Target: cyclase from Embleya (the sequence may be one domain of it) MSAMTESVDVDVPLHTAYLQWTRFEEYPRFMDGVEEVVRLDAHHHYWKTYTAGVTREFGTETEELPDERVSWCTVSDEPRHHALVTFRAVDADHTTIDVVTEVEPEGLTDTTETTPPFTATRVRPDLLRFKELVETKAPGETRDTPGPTEAGRIPPN
Starting minibinder: MSIIEILKILLESLRQLIRILRKRLEEDDDDDDSEEIKELMIIVWKIDRKLKRLLRRFEEEEEEEQ

A model of the two together, with the target as the first chain:
């Protein structure tokens, strides 16, 4: 099993970061290759992803511990993925988000040409996009987040 | 037909069922069928996982008998 850990500091309170992260249906706004996430029930979601010309559709089982962590794993997919996201307050207005992903190496040869979501090369860029999203959406504040480039970013809303 | 071959056919059929259920869900989002379809998708995925585990076990047993 291949495991990867990445972290990002976000300039919002812990609860704000947690709430945004648990809006699973907004994941396409910051996770590259994710086209759609749909809630099926309190603990399950449908995902559609498209990477390197390959479409994948799978289900996940989710656990949430408010203001502490969110985790999910694929129910039906090959390879099997785990993700664990934890939130730590640096202070009242700053939060560290830690992501651990684990991928079971059940690779079929048709996956040698595609990169699954949540690989080491994708998690950190996705975290940086999440930082931009959550820091731009802070309600009631006009905060100019420096955007060095608009290329490769999901349009704000 | 061997148990391994049967399991592979079953797994492919379950994948096709998921595709059909998803298309139905996109068409009928305003009645009770959508909740039943969502529940069935979850059940099918759980069955798929169990069958894949069983298939791996039988394949490992066949290799060790060689």
């Amino acid at each position: 099993m291949s495991a990867m850990t990445e972290s990002v500091d976000v300039d919002v309170p812990l609860h704000t970061a947690y709430l945004q992260w648990t809006r699973f249906e907004e994941y396409p706004r910051f996770m590259d290759g994710v086209e759609e996430v749909v809630r099926l029930d309190a603990h399950h979601h449908y995902w559609k992803t498209y990477t390197a010309g390959v479409t994948r559709e799978f289900g996940t089982e989710t656990e949430e511990l408010p203001d502490e962590r969110v985790s999910w794993c694929t129910v039906s997919d090959e390879p099997r993925h785990h993700a664990l996201v934890t939130f730590r307050a640096v202070d009242a207005d700053h939060t560290t988000i830690d992501v651990v992903t684990e991928v079971e190496p059940e690779g079929l040869t048709d996956t040698t040409e595609t990169t699954p979501p949540f690989t080491a090369t994708r998690v950190r860029p996705d975290l940086l996009r999440f930082k931009e999203l959550v820091e731009t959406k802070a309600p009631g504040e006009t905060r100019d987040t420096p955007g060095p480039t608009e290329a490769g970013r999901i349009p704000p809303n | 037909m061997s148990i391994i071959e049967i399991l592979k056919i079953l797994l492919e059929s379950l994948r096709q069922l998921i595709r059909i259920l998803r298309k139905r869900l996109e068409e009928d989002d305003d009645d009770d069928d959508s909740e039943e379809i969502k529940e069935l998708m979850i059940i099918v995925w759980k069955i798929d996982r169990k069958l894949k585990r069983l298939l791996r076990r039988f394949e490992e047993e066949e290799e060790e008998e060689q």

Everything below, structures and binding effects alike, was computed; nothing was measured in a laboratory.

### Variant 1: p.Arg56His

Once the p.Arg56His variant was considered, binding of the binder to the target was expected to stay about level with the incumbent, the starting design. Position 56 lies on the binder's second helix. Arg56 had no steady contact with the target, and His56 made none either. Elsewhere, the binder's Arg22 lost a hydrogen bond to the target's Tyr46 and no longer sat near the like-charged Lys48 of the target. With no contact at position 56 to lose, a small predicted effect was plausible. The starting design remained the incumbent.

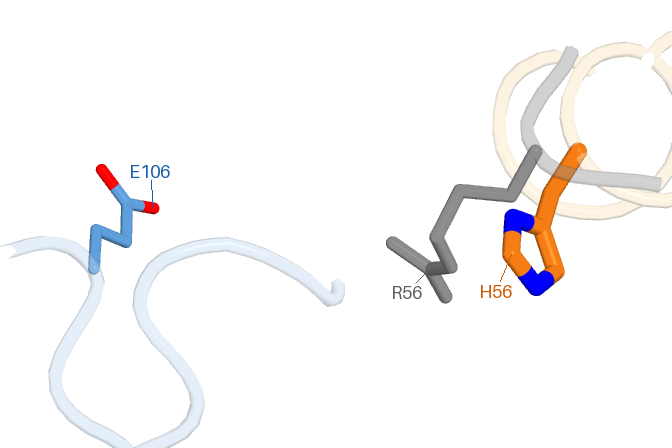
Close-up of p.Arg56His, with the old side chain in gray, the new one in orange and the target's Glu106 in blue. Here and below, any dashes link polar atoms that lie close in one sampled model; the text goes by what most predictions agree on, which may be fewer bonds.

### Variant 2: p.Met41Arg

Model output for p.Met41Arg: impaired binding to the target. Met41, on the second helix, had made only slight contact with the target's Tyr46. The mutation replaced a flexible, uncharged side chain with a longer, positively charged one. The model did not settle on a reliable placement for this variant, so its new contacts could not be read. One possible reason for the predicted loss is that a charge was poorly accommodated where a nonpolar side chain had been. The incumbent was unchanged.

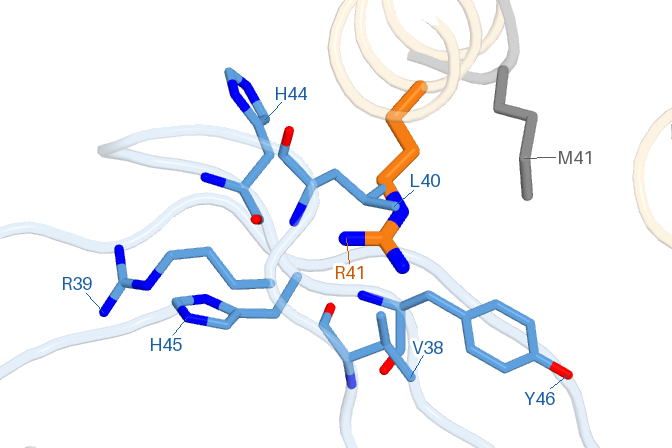
Close-up of p.Met41Arg, laid onto the earlier design's pose, with the target's Val38, Arg39, Leu40, His44, His45 and Tyr46.

### Variant 3: p.Lys46Met

If p.Lys46Met was made, the binder was predicted to bind the target about equally well. Lys46, on the second helix, had grazed the target's His44 and Val75; Met46 kept only a light touch on Val75. The binder's Arg22 also lost its hydrogen bond to the target's Tyr46 and its proximity to the target's Lys48. The mutation removed a positive charge but put little in its place, which may be why the prediction hardly moved. The starting design stayed the incumbent.

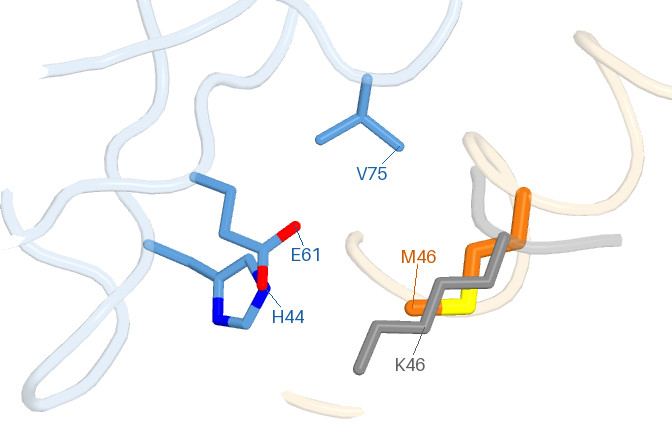
Close-up of p.Lys46Met, with the target's His44, Glu61 and Val75.

### Variant 4: p.Trp45Phe

Once the p.Trp45Phe variant was considered, binding to the target was expected to increase greatly relative to the incumbent. Trp45, on the second helix, had packed against the target's Leu40, Tyr46, Phe58, Gly59 and Val75. Phe45 kept all of these contacts except the one with Val75. Nearby, the binder's Arg49 gained packing against the target's Ser76, while Arg22 lost its hydrogen bond to the target's Tyr46 and its proximity to Lys48.

Phenylalanine is smaller than tryptophan but still aromatic, so it may have suited this patch with less crowding. The contact changes alone do not account for so large a predicted gain. The p.Trp45Phe design became the incumbent, and the mutation was carried forward.

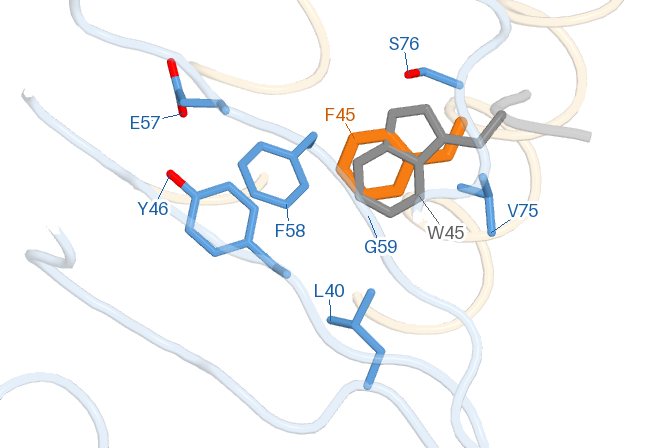
Close-up of p.Trp45Phe, with the target's Leu40, Tyr46, Glu57, Phe58, Gly59, Val75 and Ser76.

### Variant 5: p.Ile42His

Model output for p.Ile42His: severely impaired binding to the target. In the incumbent, Ile42 on the second helix packed against the target's Leu40, Asp41 and His44. His42 kept only the contact with His44. A salt bridge between the binder's Arg56 and the target's Glu106 also disappeared. The likeliest reason for the predicted loss is that a polar ring replaced a compact, greasy side chain and gave up its packing on Leu40. The p.Trp45Phe design remained the incumbent.

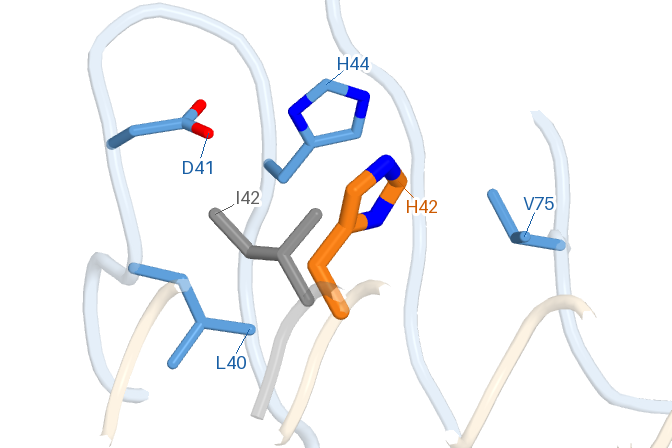
Close-up of p.Ile42His, with the target's Leu40, Asp41, His44 and Val75.

### Variant 6: p.Lys38Asp

If p.Lys38Asp was made, the binder was predicted to bind the target far worse. Lys38, on the second helix, packed against the target's Leu40, presumably through the long hydrocarbon part of its side chain. Aspartate is much shorter and carries the opposite charge. No trustworthy placement emerged for the variant, so its contacts remain unknown. The loss of both reach and positive charge is a reasonable, though unproven, explanation for the prediction. The incumbent did not change.

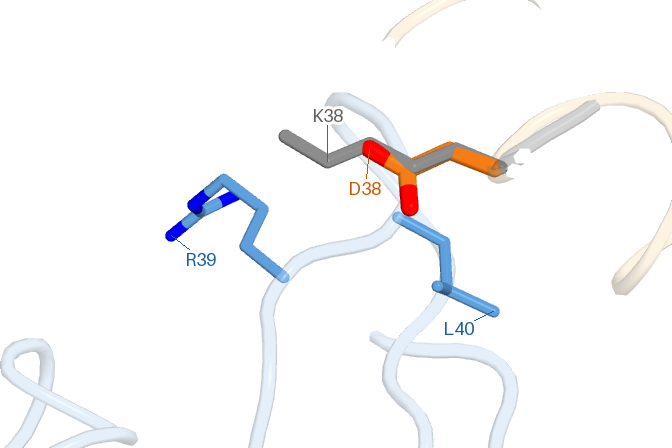
Close-up of p.Lys38Asp, laid onto the earlier design's pose, with the target's Arg39 and Leu40.

### Variant 7: p.Arg22Lys

Once the p.Arg22Lys variant was considered, binding to the target was expected to stay about level with the incumbent. Arg22, on the first helix, formed a salt bridge with the target's Glu36 and packed against the target's Tyr46. Lys22 preserved both interactions. The salt bridge between the binder's Arg56 and the target's Glu106 was lost. Because lysine is also long and positively charged, it could plausibly do the same job at position 22. The incumbent was kept, with Arg22 in place.

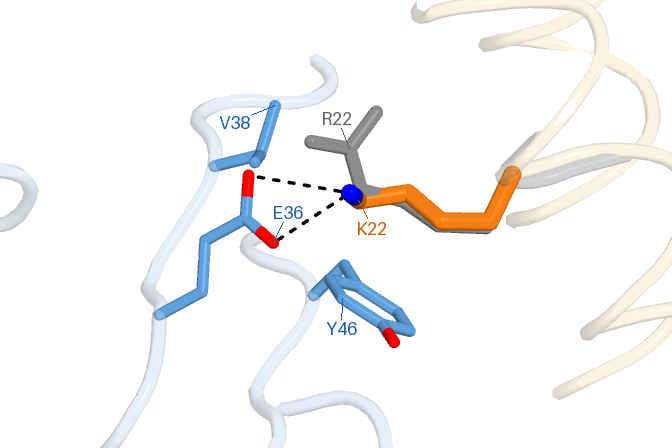
Close-up of p.Arg22Lys, with the target's Glu36, Val38 and Tyr46.

### Variant 8: p.Ile42Tyr

Model output for p.Ile42Tyr: severely impaired binding to the target. Ile42 packed against the target's Leu40, Asp41 and His44. Tyr42 still packed against His44 and added a hydrogen bond to it, but lost contact with Leu40 and Asp41. The new hydrogen bond evidently did not offset the rest in the prediction. Tyrosine's greater bulk may have fitted poorly where isoleucine had packed. The incumbent still carried Ile42.

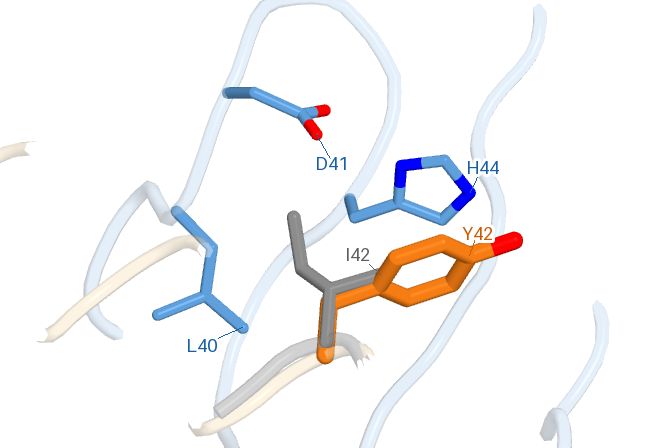
Close-up of p.Ile42Tyr, with the target's Leu40, Asp41 and His44.

### Variant 9: p.Leu25Tyr

If p.Leu25Tyr was made, the binder was predicted to bind the target worse. Leu25, on the first helix, made only slight contact with the target's Val38, and Tyr25 did no more. The larger aromatic side chain therefore gained no clear foothold. The listed contacts do not explain the predicted decline; the added bulk or polarity may have been unwelcome, but that is only a guess. The incumbent was unchanged.

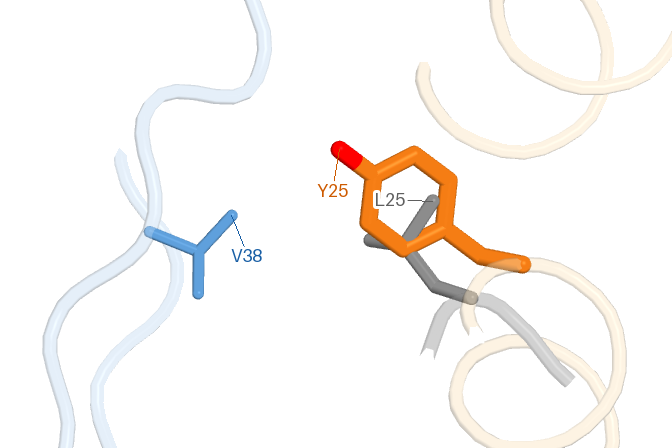
Close-up of p.Leu25Tyr, with the target's Val38.

### Variant 10: p.Lys38Leu

Once the p.Lys38Leu variant was considered, binding to the target was expected to decrease relative to the incumbent. Both the original Lys38 and the new Leu38 packed against the target's Leu40. The binder's Arg56 also picked up a salt bridge with the target's Glu78. Keeping the greasy contact, even with an extra salt bridge elsewhere, was not enough to hold the prediction level. The missing positive charge at position 38 is a possible cause, although no charged partner for Lys38 was seen. Lys38 stayed in the incumbent.

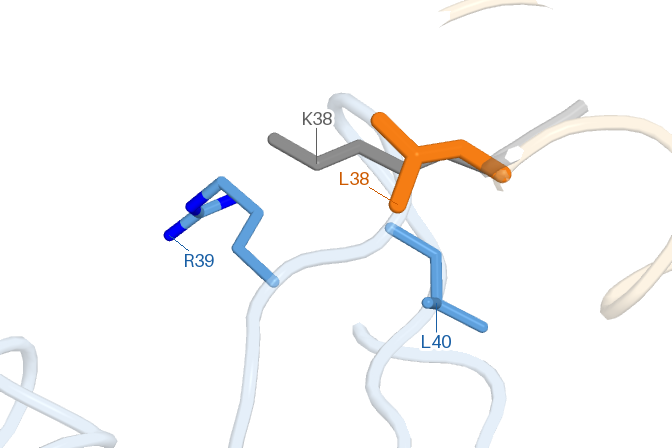
Close-up of p.Lys38Leu, with the target's Arg39 and Leu40.

### Variant 11: p.Lys38Tyr

Model output for p.Lys38Tyr: severely impaired binding to the target. Tyr38 still packed against the target's Leu40, as Lys38 had done. The salt bridge between the binder's Arg56 and the target's Glu106 was lost. Tyrosine brought an aromatic ring but neither lysine's flexibility nor its charge, which may be why retaining the Leu40 contact did not rescue the prediction. The incumbent was kept.

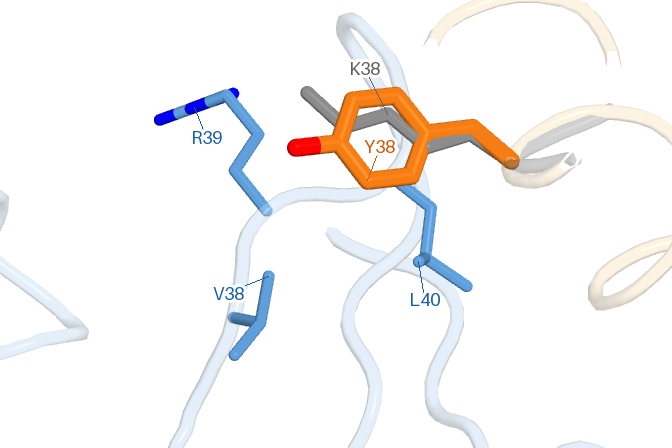
Close-up of p.Lys38Tyr, with the target's Val38, Arg39 and Leu40.

### Variant 12: p.Arg56Leu

If p.Arg56Leu was made, the binder was predicted to bind the target about equally well. In the incumbent, Arg56 on the second helix formed a salt bridge with the target's Glu106. Leu56 could not form one and made no steady contact with the target. The level prediction suggests that this salt bridge contributed little. Its disappearance in other variants is therefore a weak explanation for their large predicted losses. The incumbent retained Arg56.

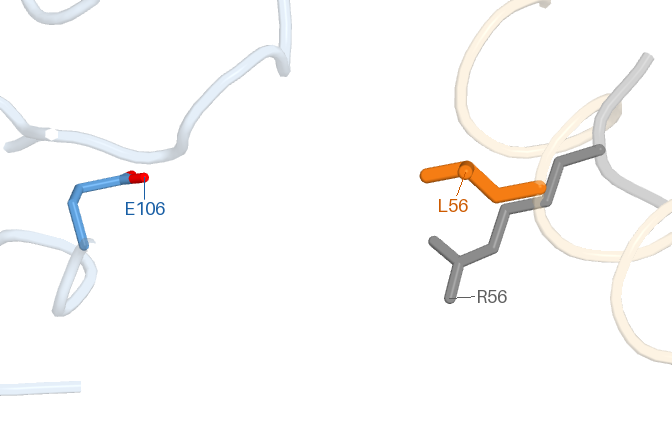
Close-up of p.Arg56Leu, with the target's Glu106.

### Variant 13: p.Ile42Ala

Once the p.Ile42Ala variant was considered, binding to the target was expected to decrease greatly relative to the incumbent. Ile42 packed against the target's Leu40, Asp41 and His44. Alanine is also nonpolar but far smaller, so it had little side chain with which to fill the same space. The variant's placement was too uncertain for its contacts to be read. Lost volume is the simplest inference for the predicted decline. Ile42 remained in the incumbent.

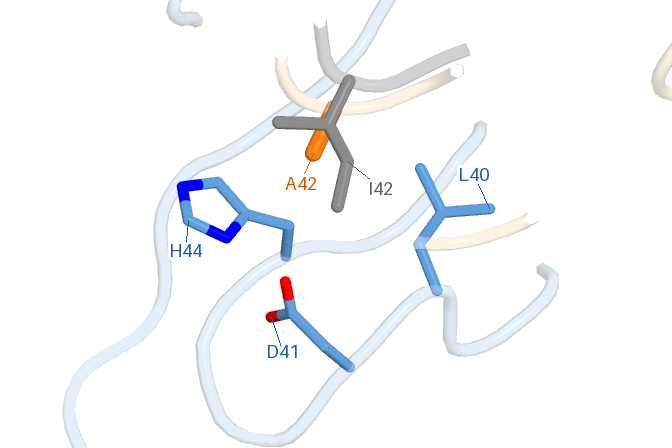
Close-up of p.Ile42Ala, with the target's Leu40, Asp41 and His44.

### Variant 14: p.Lys46Tyr

Model output for p.Lys46Tyr: improved binding to the target. Lys46 had only brushed the target's His44. The binder's new Tyr46 packed against the target's His44, Glu61 and Val75, and formed hydrogen bonds to His44 and Glu61. In exchange, the binder's Phe45 lost its packing on the target's own Tyr46.

Tyrosine offers both an aromatic surface and a polar hydroxyl group, a combination that plausibly suited this mixed patch. The mutation was carried forward, so the new incumbent held both p.Trp45Phe and p.Lys46Tyr.

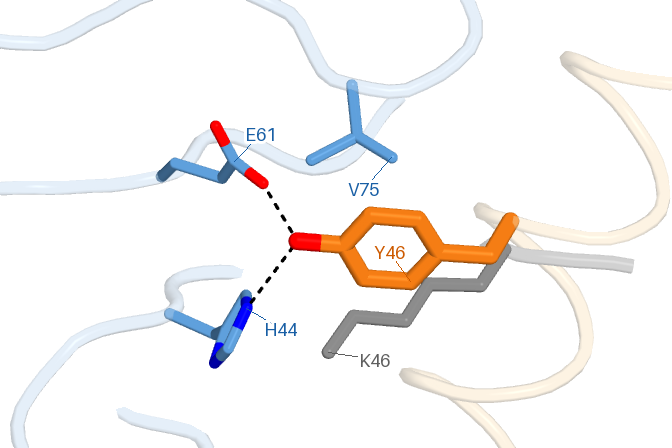
Close-up of p.Lys46Tyr, with the target's His44, Glu61 and Val75.

### Variant 15: p.Glu59Gln

If p.Glu59Gln was made, the binder was predicted to bind the target about equally well. Glu59, on the second helix, had no steady contact with the target, and neither did Gln59. The mutation removed a negative charge while keeping a side chain of similar size. With no direct role at the interface, a nearly neutral prediction is unsurprising. The incumbent stayed as it was.

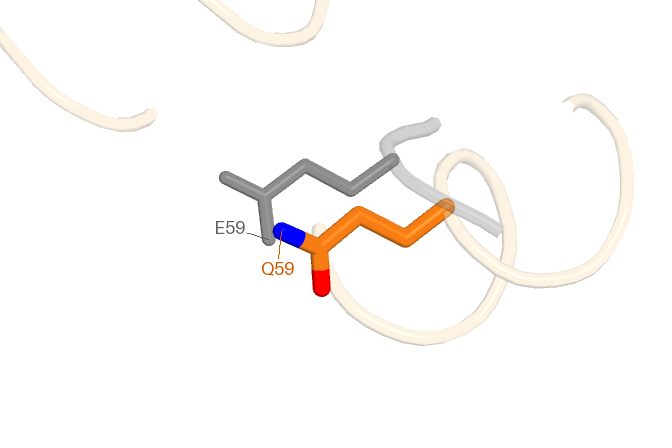
Close-up of p.Glu59Gln, where no target residue is close enough to be drawn.

### Variant 16: p.Ile18Val

Once the p.Ile18Val variant was considered, binding to the target was expected to stay about level with the incumbent. Ile18, on the first helix, packed against the target's Tyr46, and Val18 did the same. Both side chains are branched and nonpolar, and valine is only slightly smaller. That similarity probably explains why the prediction barely changed. Ile18 was kept in the incumbent.

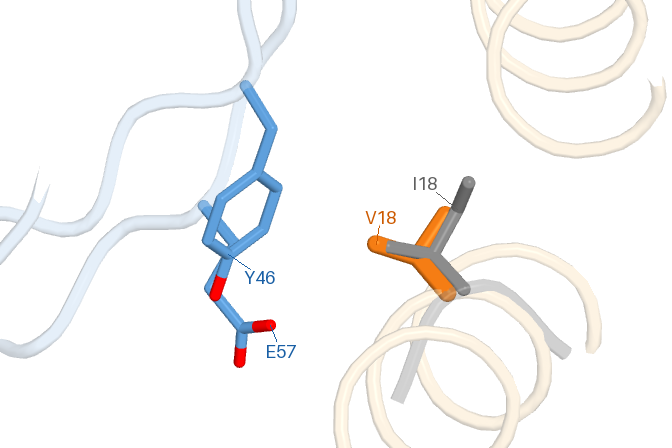
Close-up of p.Ile18Val, with the target's Tyr46 and Glu57.

### Variant 17: p.Lys38Phe

Model output for p.Lys38Phe: severely impaired binding to the target. Phe38 packed against the target's Leu40, just as Lys38 had. The binder's Glu26 now lay near the target's Glu36, an unfavorable pairing of like charges. Replacing a flexible, charged side chain with a rigid, nonpolar ring may have contributed to the predicted loss, but the retained Leu40 contact does not reveal how. The incumbent kept Lys38.

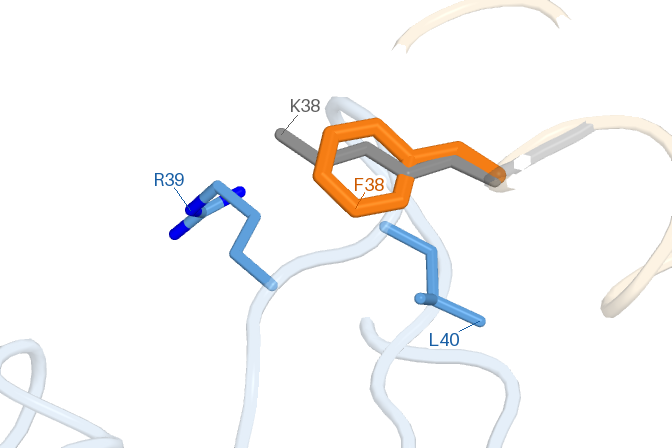
Close-up of p.Lys38Phe, with the target's Arg39 and Leu40.

### Variant 18: p.Glu36Thr

If p.Glu36Thr was made, the binder was predicted to bind the target about equally well. The binder's Glu36, on the second helix, had no steady contact with the target, and Thr36 gained none. Although the mutation removed a charge and shortened the side chain, it did so away from any steady contact, which fits the small predicted effect. The incumbent was unchanged.

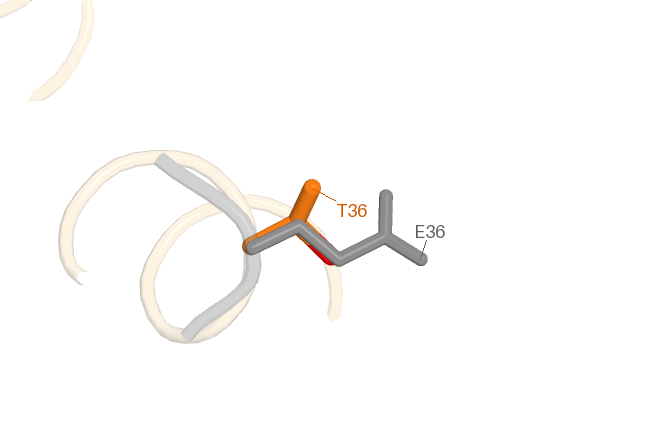
Close-up of p.Glu36Thr, where no target residue is close enough to be drawn.

### The overall best design

The best design carried p.Trp45Phe and p.Lys46Tyr, and was predicted to bind far better than the starting design.

Final minibinder: MSIIEILKILLESLRQLIRILRKRLEEDDDDDDSEEIKELMIIVFYIDRKLKRLLRRFEEEEEEEQ

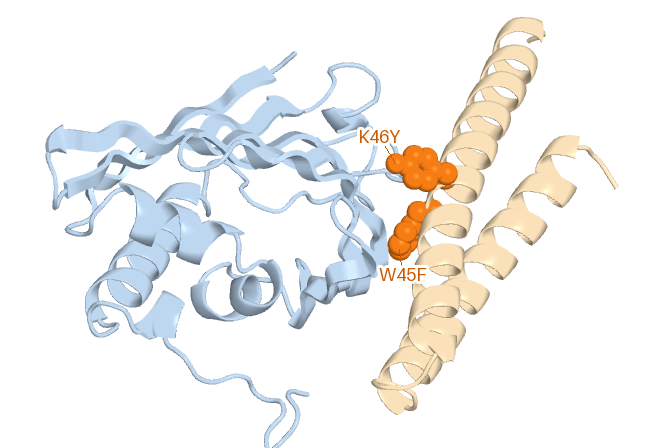
The whole final complex, with the target in pale blue, the binder in pale orange and the side chains that differ from the start as orange spheres.

### What this target wants from a binder

The predictions favored a second helix that packs closely over the target's Leu40, His44, Phe58, Gly59, Val75 and Ser76. Position 42 was the least forgiving: isoleucine was preferred, while histidine, tyrosine and alanine were all predicted to be far worse. A medium-sized, nonpolar side chain is the safest choice there.

Position 38 favored lysine. Leucine, tyrosine and phenylalanine all kept the contact with the target's Leu40 yet were predicted to bind less well, and aspartate also fared badly. Contact with Leu40 is therefore not a sufficient goal; a long, positively charged side chain should be retained.

At position 45, phenylalanine was strongly preferred to tryptophan. At position 46, tyrosine improved the prediction by engaging the target's His44, Glu61 and Val75, whereas methionine left it level in the earlier Trp45 background. An aromatic side chain that can also hydrogen-bond looks most useful there.

On the first helix, position 22 tolerated either arginine or lysine, both able to pair with the target's Glu36, and position 18 accepted isoleucine or valine against the target's Tyr46. Tyrosine at position 25 and arginine at position 41 are best avoided, though each rests on a single variant. Positions 36, 56 and 59 appeared tolerant of the changes tried, which makes them candidates for adjusting other properties rather than for seeking stronger predicted binding.